Client: Which surface of the target does this antibody cover?

Consultant: The target is ferredoxin, and the antibody Fv sits over two cysteine-bearing loops and their neighbouring helices, a patch of small and hydrophobic residues with acidic ones nearby.

Client: Here is the target sequence: MIKYNILHYKEDCISCGACAAICPDFWEMDEEGMAHLKESHKVEDHWERQINSEDSRARNQEAAEACPVNIIKLQKID

And here is the starting design: VH: QVELVQSGAEVKKPGESLKISCKGSGYTFTSKQIGWVRQAPGKGLEWMGIILPGLGFIRYSPSFQGQVTISADKSISTAYLQWSSLKASDTAMYYCAREERLGDISDFDYWGQGTLVTVSS VL: DIALTQPASVSGSPGQSITISCTGTSSDVKNLKYLSWYQQHPGKAPKLMIYEVSKRPSGVSNRFSGSKSGNTASLTISGLQAEDEADYYCSSVSRSVGGWVFGGGTKLTVL

Modelled complex:
């Protein structure tokens, strides 16, 4: 079972909309125009959500690569 | 070695269409974003927009939305900037530039040589 | 609507240190966290000199340094040389643009 943690530094979002366009199952734009990671919870200065499939990892990696300020991170969980 | 090679200078009349190109080599073209930057004669740099060719994602600066079309043909590692109807005010140098992550921050690390577009009657 | 304001020109003599400022004029710039500097010689493409406020890409002389205080970033060139004569642009990201913005540019003259 592959496990990853998705981290999102939402306060640094520039509202480009890339992540929500590329990966709408995981990402949405909120009422203030900021990207939000669906089903995530706030931890200190960022938002987190665990995923457990390679398909979810690959799709979120695409969203992370499109983010111009590199605020979407994927961390493998052993 | 990474290179961005742009199409040659253009002299056009108002109302004509134009499509200029930017061919990337020395890296995986579909993995990096390509931005377009305008510089009017004697003026500063203006970000026009960006494309991620592998995913087809395009973002325009509000100042250029509806003014130009950004596109790419990933089979030949080429990004495009095009106008359907040129204006004299489109006279400028146009650069393509590759976005790259240098550490945690993305910046334009490689630039094409520029394409001078002159629009006059 | 974000503007990055730079002085139109600065000048210095060989061997001097000079500083070029870049001030964010809107709250949608996150304290210039993502600020870069580009050098452009006449007729040539810009070259990235500083990224992430103060970091140098490989191959850029350590005579070039960057810093910020509040909403003003600074590019400092020490040991000024004739080859440093160029235009310098700061760049940052803007939420209202959803992408990059450039300052108006500063022409550096080496006298």
């Amino acid at each position: 079972m592959i496990k990853y943690n998705i981290l999102h530094y939402k306060e640094d979002c520039i509202s480009c909309g890339a992540c929500a366009a590329i990966c709408p199952d995981f990402w949405e734009m909120d009422e203030e125009g900021m990207a939000h990671l669906k089903e995530s919870h706030k931890v200190e200065d960022h938002w987190e959500r665990q995923i457990n499939s390679e398909d979810s990892r690959a799709r979120n990696q695409e969203a992370a690569e499109a983010c111009p300020v590199n605020i979407i991170k994927l961390q493998k969980i052993d | 070695q990474v290179e961005l090679v742009q199409s040659g200078a253009e002299v056009k009349k108002p109302g004509e269409s134009l499509k200029i190109s930017c061919k990337g080599s020395g890296y995986t073209f579909t993995s990096k974003q390509i931005g377009w930057v305008r510089q009017a004669p004697g003026k500063g740099l203006e970000w026009m927009g960006i494309i991620l060719p592998g995913l087809g994602f395009i973002r325009y600066s509000p100042s250029f939305q509806g003014q130009v079309t950004i596109s790419a043909d990933k089979s030949i590692s080429t990004a495009y900037l095009q106008w359907s109807s040129l204006k004299a005010s489109d006279t400028a140098m146009y650069y393509c530039a590759r976005e790259e992550r240098l550490g945690d921050i993305s910046d334009f690390d490689y630039w094409g040589q520029g394409t001078l577009v002159t629009v006059s009657s | 609507d974000i503007a990055l304001t730079q002085p139109a020109s600065v000048s210095g003599s060989p061997g001097q240190s000079i500083t070029i400022s870049c001030t964010g004029t809107s709250s949608d710039v996150k304290n210039l966290k993502y600020l870069s500097w580009y050098q452009q010689h006449p007729g040539k493409a810009p070259k990235l000199m500083i990224y992430e406020v103060s970091k140098r890409p490989s191959g850029v002389s350590n005579r070039f340094s960057g810093s910020k205080s509040g909403n003003t970033a600074s590019l400092t060139i020490s040991g000024l040389q004739a080859e440093d004569e160029a235009d310098y642009y700061c760049s940052s990201v803007s939420r209202s643009v959803g992408g990059w913005v450039f300052g108006g540019g500063t022409k550096l003259t080496v006298l």

Consultant: Numbering runs sequentially along each chain. Every structure and effect we discuss comes from computational prediction rather than measurement.

Client: What does the first round, heavy-chain Leu55Ser, do?

Consultant: It ranks about the same, so the starting design remains the current lead. In CDR-H2, leucine rests against target Ile22, which the smaller serine only grazes. That hydrophobic contact seems to contribute little.

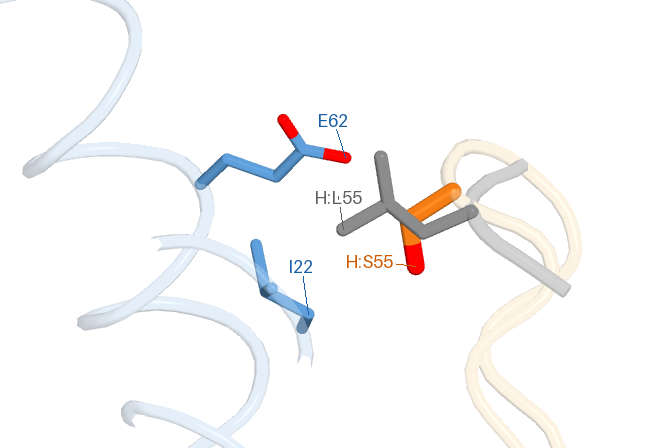
Heavy-chain Leu55Ser beside target Ile22 and Glu62, with the old side chain gray, the new one orange and target residues blue. Each close-up shows one of several predicted models, with close polar atoms joined by dashes; the discussion ignores those that don't recur across predictions.

Client: And light-chain Lys33Asn?

Consultant: The ranking hardly moves, and lysine stays. Its salt bridge from CDR-L1 to target Asp12 disappears, and asparagine finds no lasting contact, so the charge pair looks dispensable.

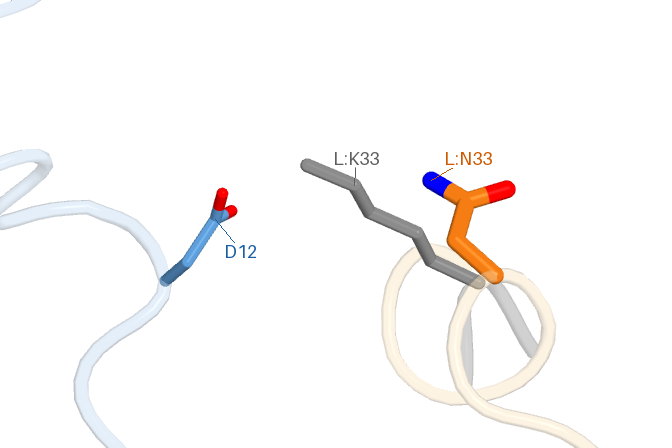
Light-chain Lys33Asn with target Asp12.

Client: What about light-chain Gly98Val?

Consultant: That is predicted to destabilize the complex and is dropped. This CDR-L3 glycine lightly brushes target Ile14 and Cys16. The valine variant cannot be placed reliably, so crowding or backbone strain is only a possible explanation.

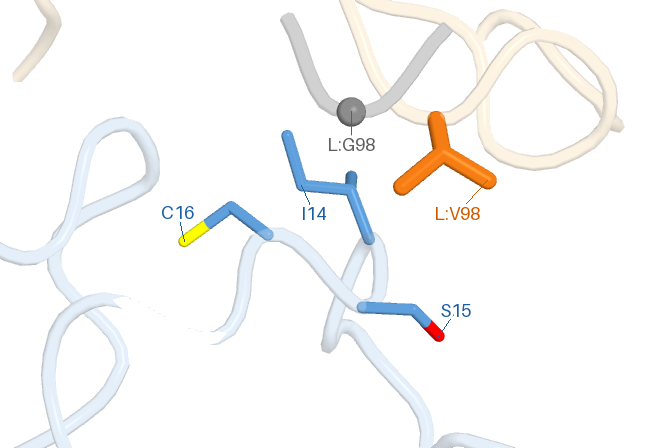
Light-chain Gly98Val near target Ile14, Ser15 and Cys16.

Client: How does heavy-chain Phe57Trp fare?

Consultant: It ranks about level with the current lead and is not kept. The CDR-H2 phenylalanine lies across target Gly17, Ala18 and Ala21, whose small size lets a flat ring come close. Tryptophan covers these and reaches target Cys16, while heavy-chain Arg101 loses its hydrogen bond to target Asn70.

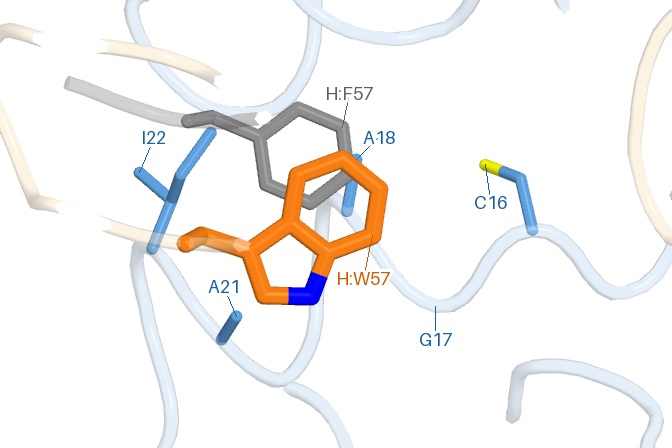
Heavy-chain Phe57Trp with target Cys16, Gly17, Ala18 and Ala21.

Client: What happens with heavy-chain Arg101Phe?

Consultant: Predicted stability is essentially unchanged, so arginine stays. From CDR-H3, it hydrogen-bonds to target Asn70 and the backbone of Ala64, Glu65 and Cys67. Phenylalanine instead leans on target Pro68, Val69 and Asn70. Heavy-chain Asp104 gains a backbone-to-backbone bond with that asparagine, while light-chain Trp100 leaves the proline. The gains may offset the losses.

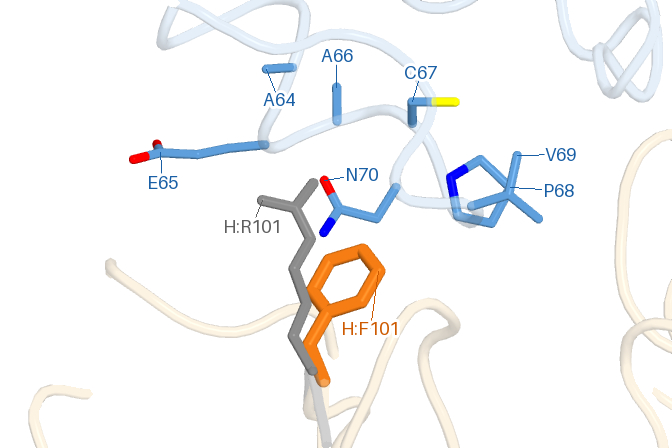
Heavy-chain Arg101Phe along target Ala64 through Asn70.

Client: And light-chain Lys30Asn?

Consultant: It makes no appreciable difference to the ranking and is set aside. The CDR-L1 lysine skims target Glu11 and Asp12. Asparagine forms a hydrogen bond to that aspartate, but competition from water may make the bond worth little.

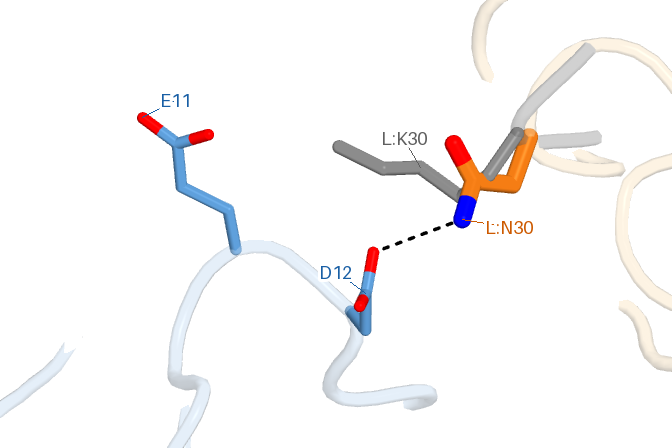
Light-chain Lys30Asn beside target Glu11 and Asp12.

Client: What does heavy-chain Gln33Tyr do?

Consultant: It ranks better and becomes the current lead. The CDR-H1 glutamine hydrogen-bonds to the backbone of target Ala66. Tyrosine does too, and also presses against that alanine. The benefit probably comes from adding a ring's packing surface while preserving the polar contact.

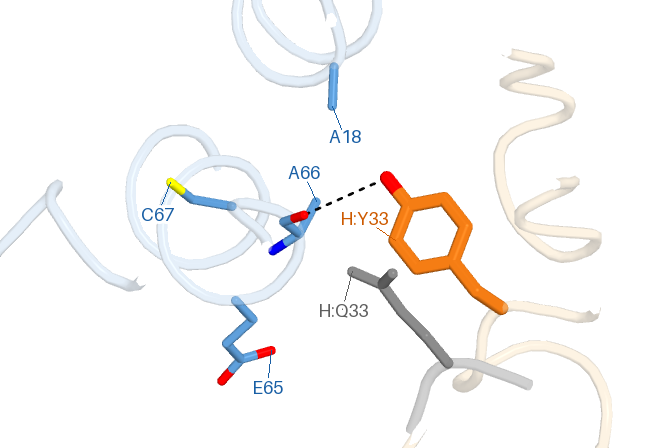
Heavy-chain Gln33Tyr with target Ala18, Glu65, Ala66 and Cys67.

Client: How about heavy-chain Phe57Pro?

Consultant: This ranks far worse and is discarded. No dependable binding arrangement emerges for the variant. Proline removes the aromatic cover over target Gly17, Ala18 and Ala21 and restricts the backbone, either of which could matter.

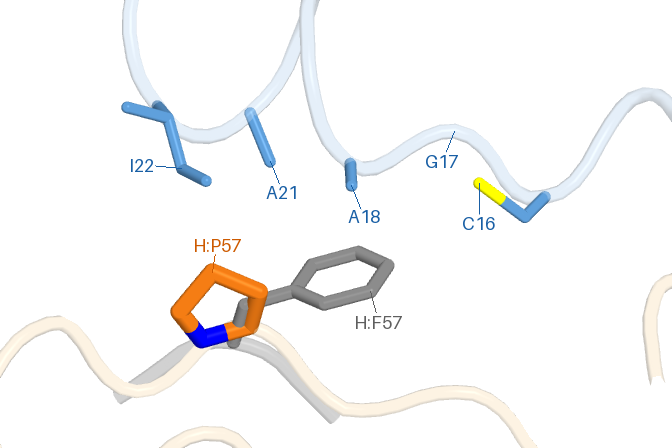
Heavy-chain Phe57Pro, overlaid on the earlier design's pose, near target Gly17, Ala18 and Ala21.

Client: And heavy-chain Phe57Arg?

Consultant: It is predicted to destabilize the complex greatly, so phenylalanine remains. The variant's placement is again uncertain. A flexible, charged side chain is plausibly a poor substitute for a ring on this nonpolar patch.

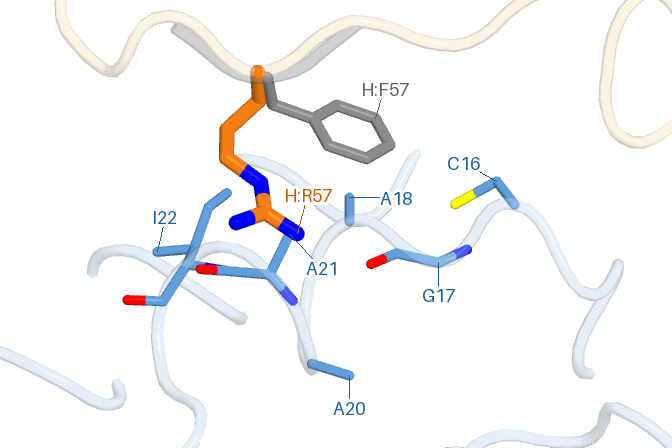
Heavy-chain Phe57Arg, overlaid on the earlier design's pose, near target Gly17, Ala18, Ala20 and Ala21.

Client: What comes of heavy-chain Glu99Tyr?

Consultant: The mutation is predicted to stabilize the complex and joins heavy-chain Tyr33 in the current lead. Glutamate in CDR-H3 scarcely reaches target Pro68, whereas tyrosine settles against it and hydrogen-bonds to its backbone. Aromatic rings often pair well with proline, which may explain the gain.

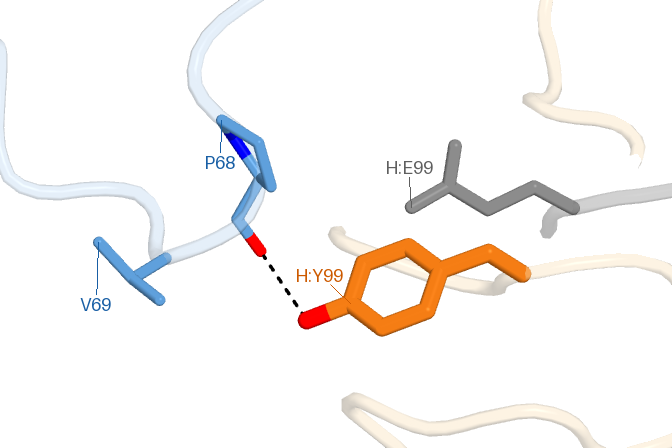
Heavy-chain Glu99Tyr beside target Pro68 and Val69.

Client: And light-chain Val93Leu?

Consultant: The ranking holds steady, and valine stays. Either side chain at this CDR-L3 position sits against target Ile14, so the extra carbon finds no new partner.

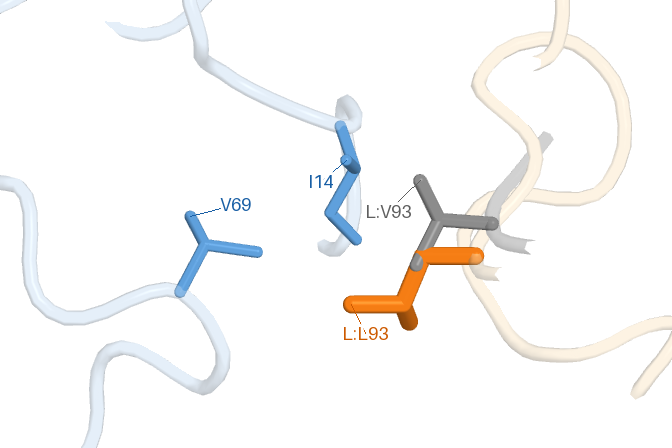
Light-chain Val93Leu with target Ile14 and Val69.

Client: What about heavy-chain Phe57Leu?

Consultant: It ranks far worse and is rejected. Leucine retains target Ala18 but gives up Gly17 and Ala21. Heavy-chain Leu52, Leu55 and Arg59 also lose their respective contacts with target Ala66, Glu62 and Cys16. Light-chain Lys30 gains a salt bridge to target Glu11, and light-chain Tyr34 engages target Asp12, apparently without compensating. Hydrophobicity alone seems insufficient here without a broad, flat ring.

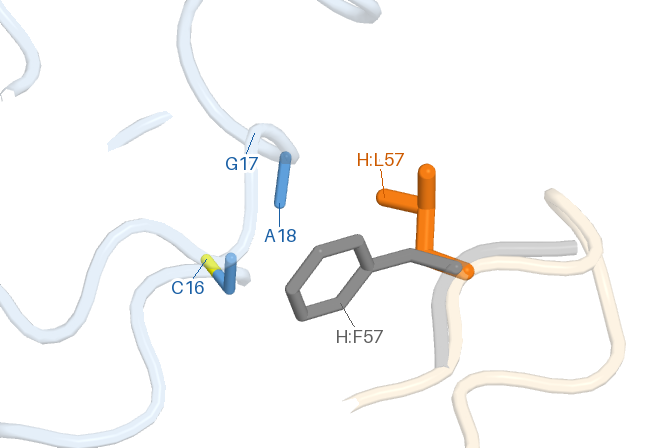
Heavy-chain Phe57Leu near target Cys16, Gly17 and Ala18, with the old binder superposed on the new pose.

Client: What does the reversion, heavy-chain Tyr33Gln, do?

Consultant: Going back ranks worse, so tyrosine is retained. Glutamine keeps the backbone hydrogen bond to target Ala66 but loses the packing, and heavy-chain Arg59 comes away from target Cys16. This supports the idea that the ring itself contributes.

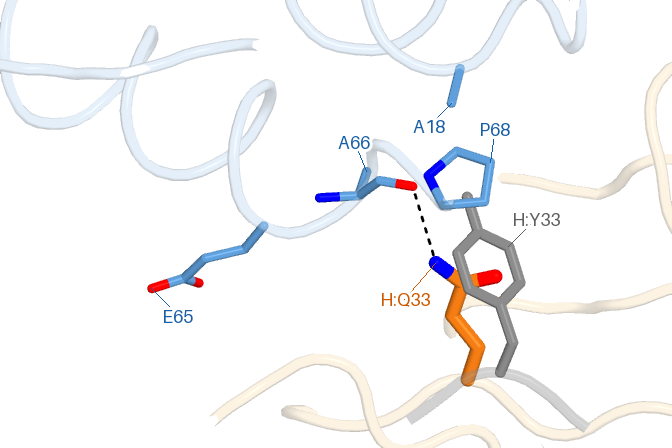
Heavy-chain Tyr33Gln with target Ala18, Glu65, Ala66 and Pro68.

Client: How does heavy-chain Ser106Phe fare?

Consultant: It ranks better and is carried forward. By this round, the CDR-H3 serine has no persistent target contact. Phenylalanine nestles against target Pro68, and their backbones hydrogen-bond. Light-chain Val93 also gains contact with target Val69. However, heavy-chain Tyr99 loses its bond and packing with the proline, and heavy-chain Leu52 leaves target Ala66. The new ring appears to take over the proline in a rearranged interface.

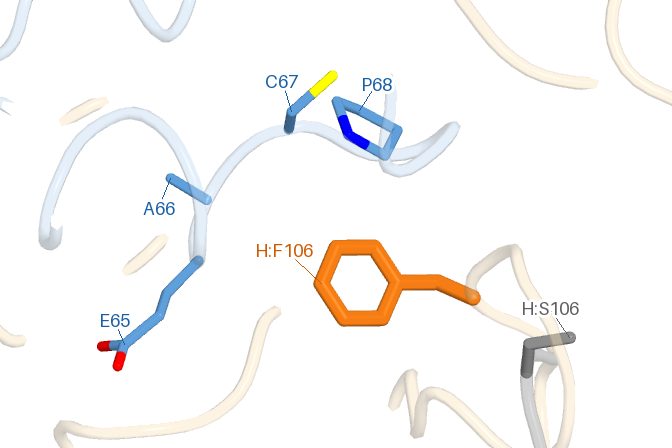
Heavy-chain Ser106Phe near target Glu65 through Pro68, with the old binder superposed on the new pose.

Client: And heavy-chain Arg101Leu?

Consultant: Leucine is predicted to destabilize the complex and is not adopted. Arginine now bonds to the backbone of target Glu65 and Cys67 and lies against Asn70. Leucine only brushes target Glu65, Cys67 and Pro68. Unlike the earlier phenylalanine at this position, it seems to offer little packing in exchange for the lost bonds.

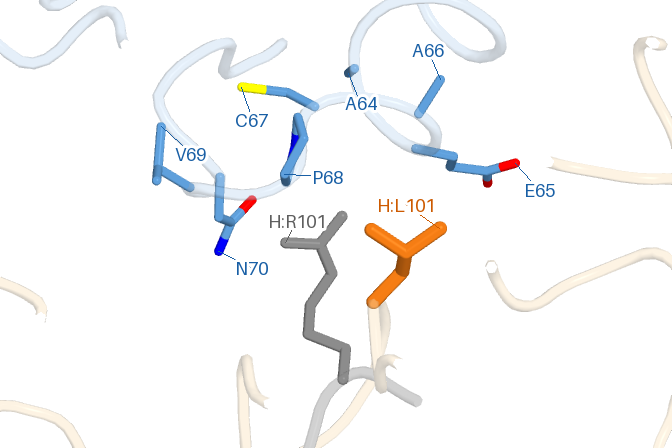
Heavy-chain Arg101Leu along target Ala64 through Asn70.

Client: What does light-chain Lys30Asn do on the current lead?

Consultant: It again ranks about the same and is left out. Lysine has no stable contact here, and asparagine merely grazes target Asp12, suggesting a peripheral position.

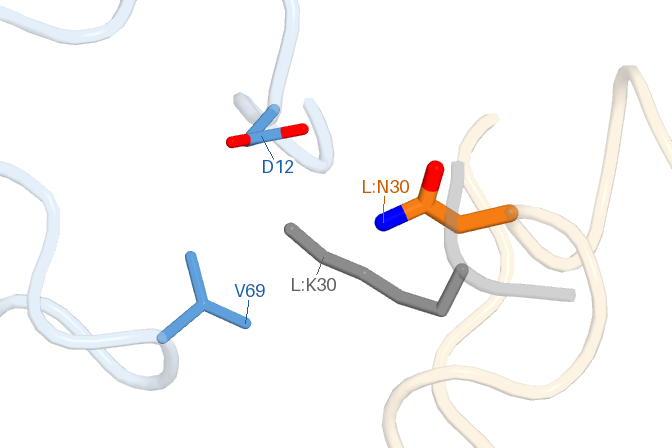
Light-chain Lys30Asn with target Asp12 and Val69.

Client: And light-chain Val29Thr?

Consultant: Predicted stability is much the same, so the current lead stands. Neither residue at this CDR-L1 position engages the target consistently. Heavy-chain Arg59 loses contact with target Cys16 at no evident cost.

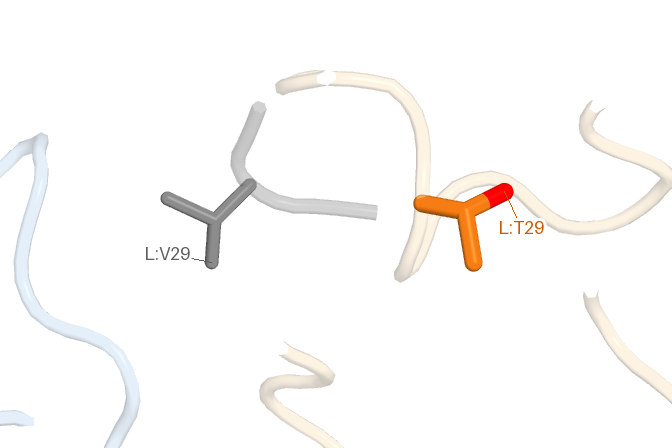
Light-chain Val29Thr, with the old binder superposed on the new pose and no target residue close enough to draw.

Client: Which design comes out best overall?

Consultant: The one carrying heavy-chain Gln33Tyr + Glu99Tyr + Ser106Phe, with the light chain unchanged. It ranks far better than the start, though confidence in its predicted interface is only moderate.

Its sequence is: VH: QVELVQSGAEVKKPGESLKISCKGSGYTFTSKYIGWVRQAPGKGLEWMGIILPGLGFIRYSPSFQGQVTISADKSISTAYLQWSSLKASDTAMYYCARYERLGDIFDFDYWGQGTLVTVSS VL: DIALTQPASVSGSPGQSITISCTGTSSDVKNLKYLSWYQQHPGKAPKLMIYEVSKRPSGVSNRFSGSKSGNTASLTISGLQAEDEADYYCSSVSRSVGGWVFGGGTKLTVL

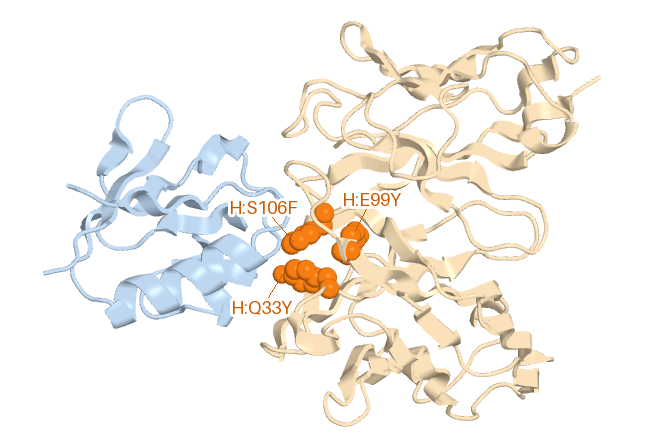
The whole final complex, with the target pale blue, the binder pale orange and side chains that differ from the start as orange spheres.

Client: So what does this target want from a binder?

Consultant: The predictions favor aromatic rings against its small nonpolar residues, together with hydrogen bonds to its backbone. Heavy-chain position 57 is the most sensitive one tested: phenylalanine or tryptophan suits target Gly17, Ala18 and Ala21. Heavy-chain Tyr33 supplies both packing and a hydrogen bond at target Ala66, and heavy-chain Phe106 covers target Pro68. Heavy-chain Tyr99 helps when introduced, but later loses its contacts, so its remaining value is uncertain.

At heavy-chain position 101, the predictions favor arginine reaching the target backbone, with phenylalanine comparable in the starting design. On the light chain, valine or leucine at position 93 suits target Ile14. Light-chain Arg95 bonds to the backbone of target Glu11 and Cys13, and light-chain Trp100 meets target Pro68, though no round tests either.

The predictions argue against proline, arginine or leucine at heavy-chain position 57, leucine at heavy-chain position 101, and valine in place of light-chain Gly98. They show little return from adjusting polar contacts around target Asp12, and favor preserving and extending the heavy chain's aromatic contacts.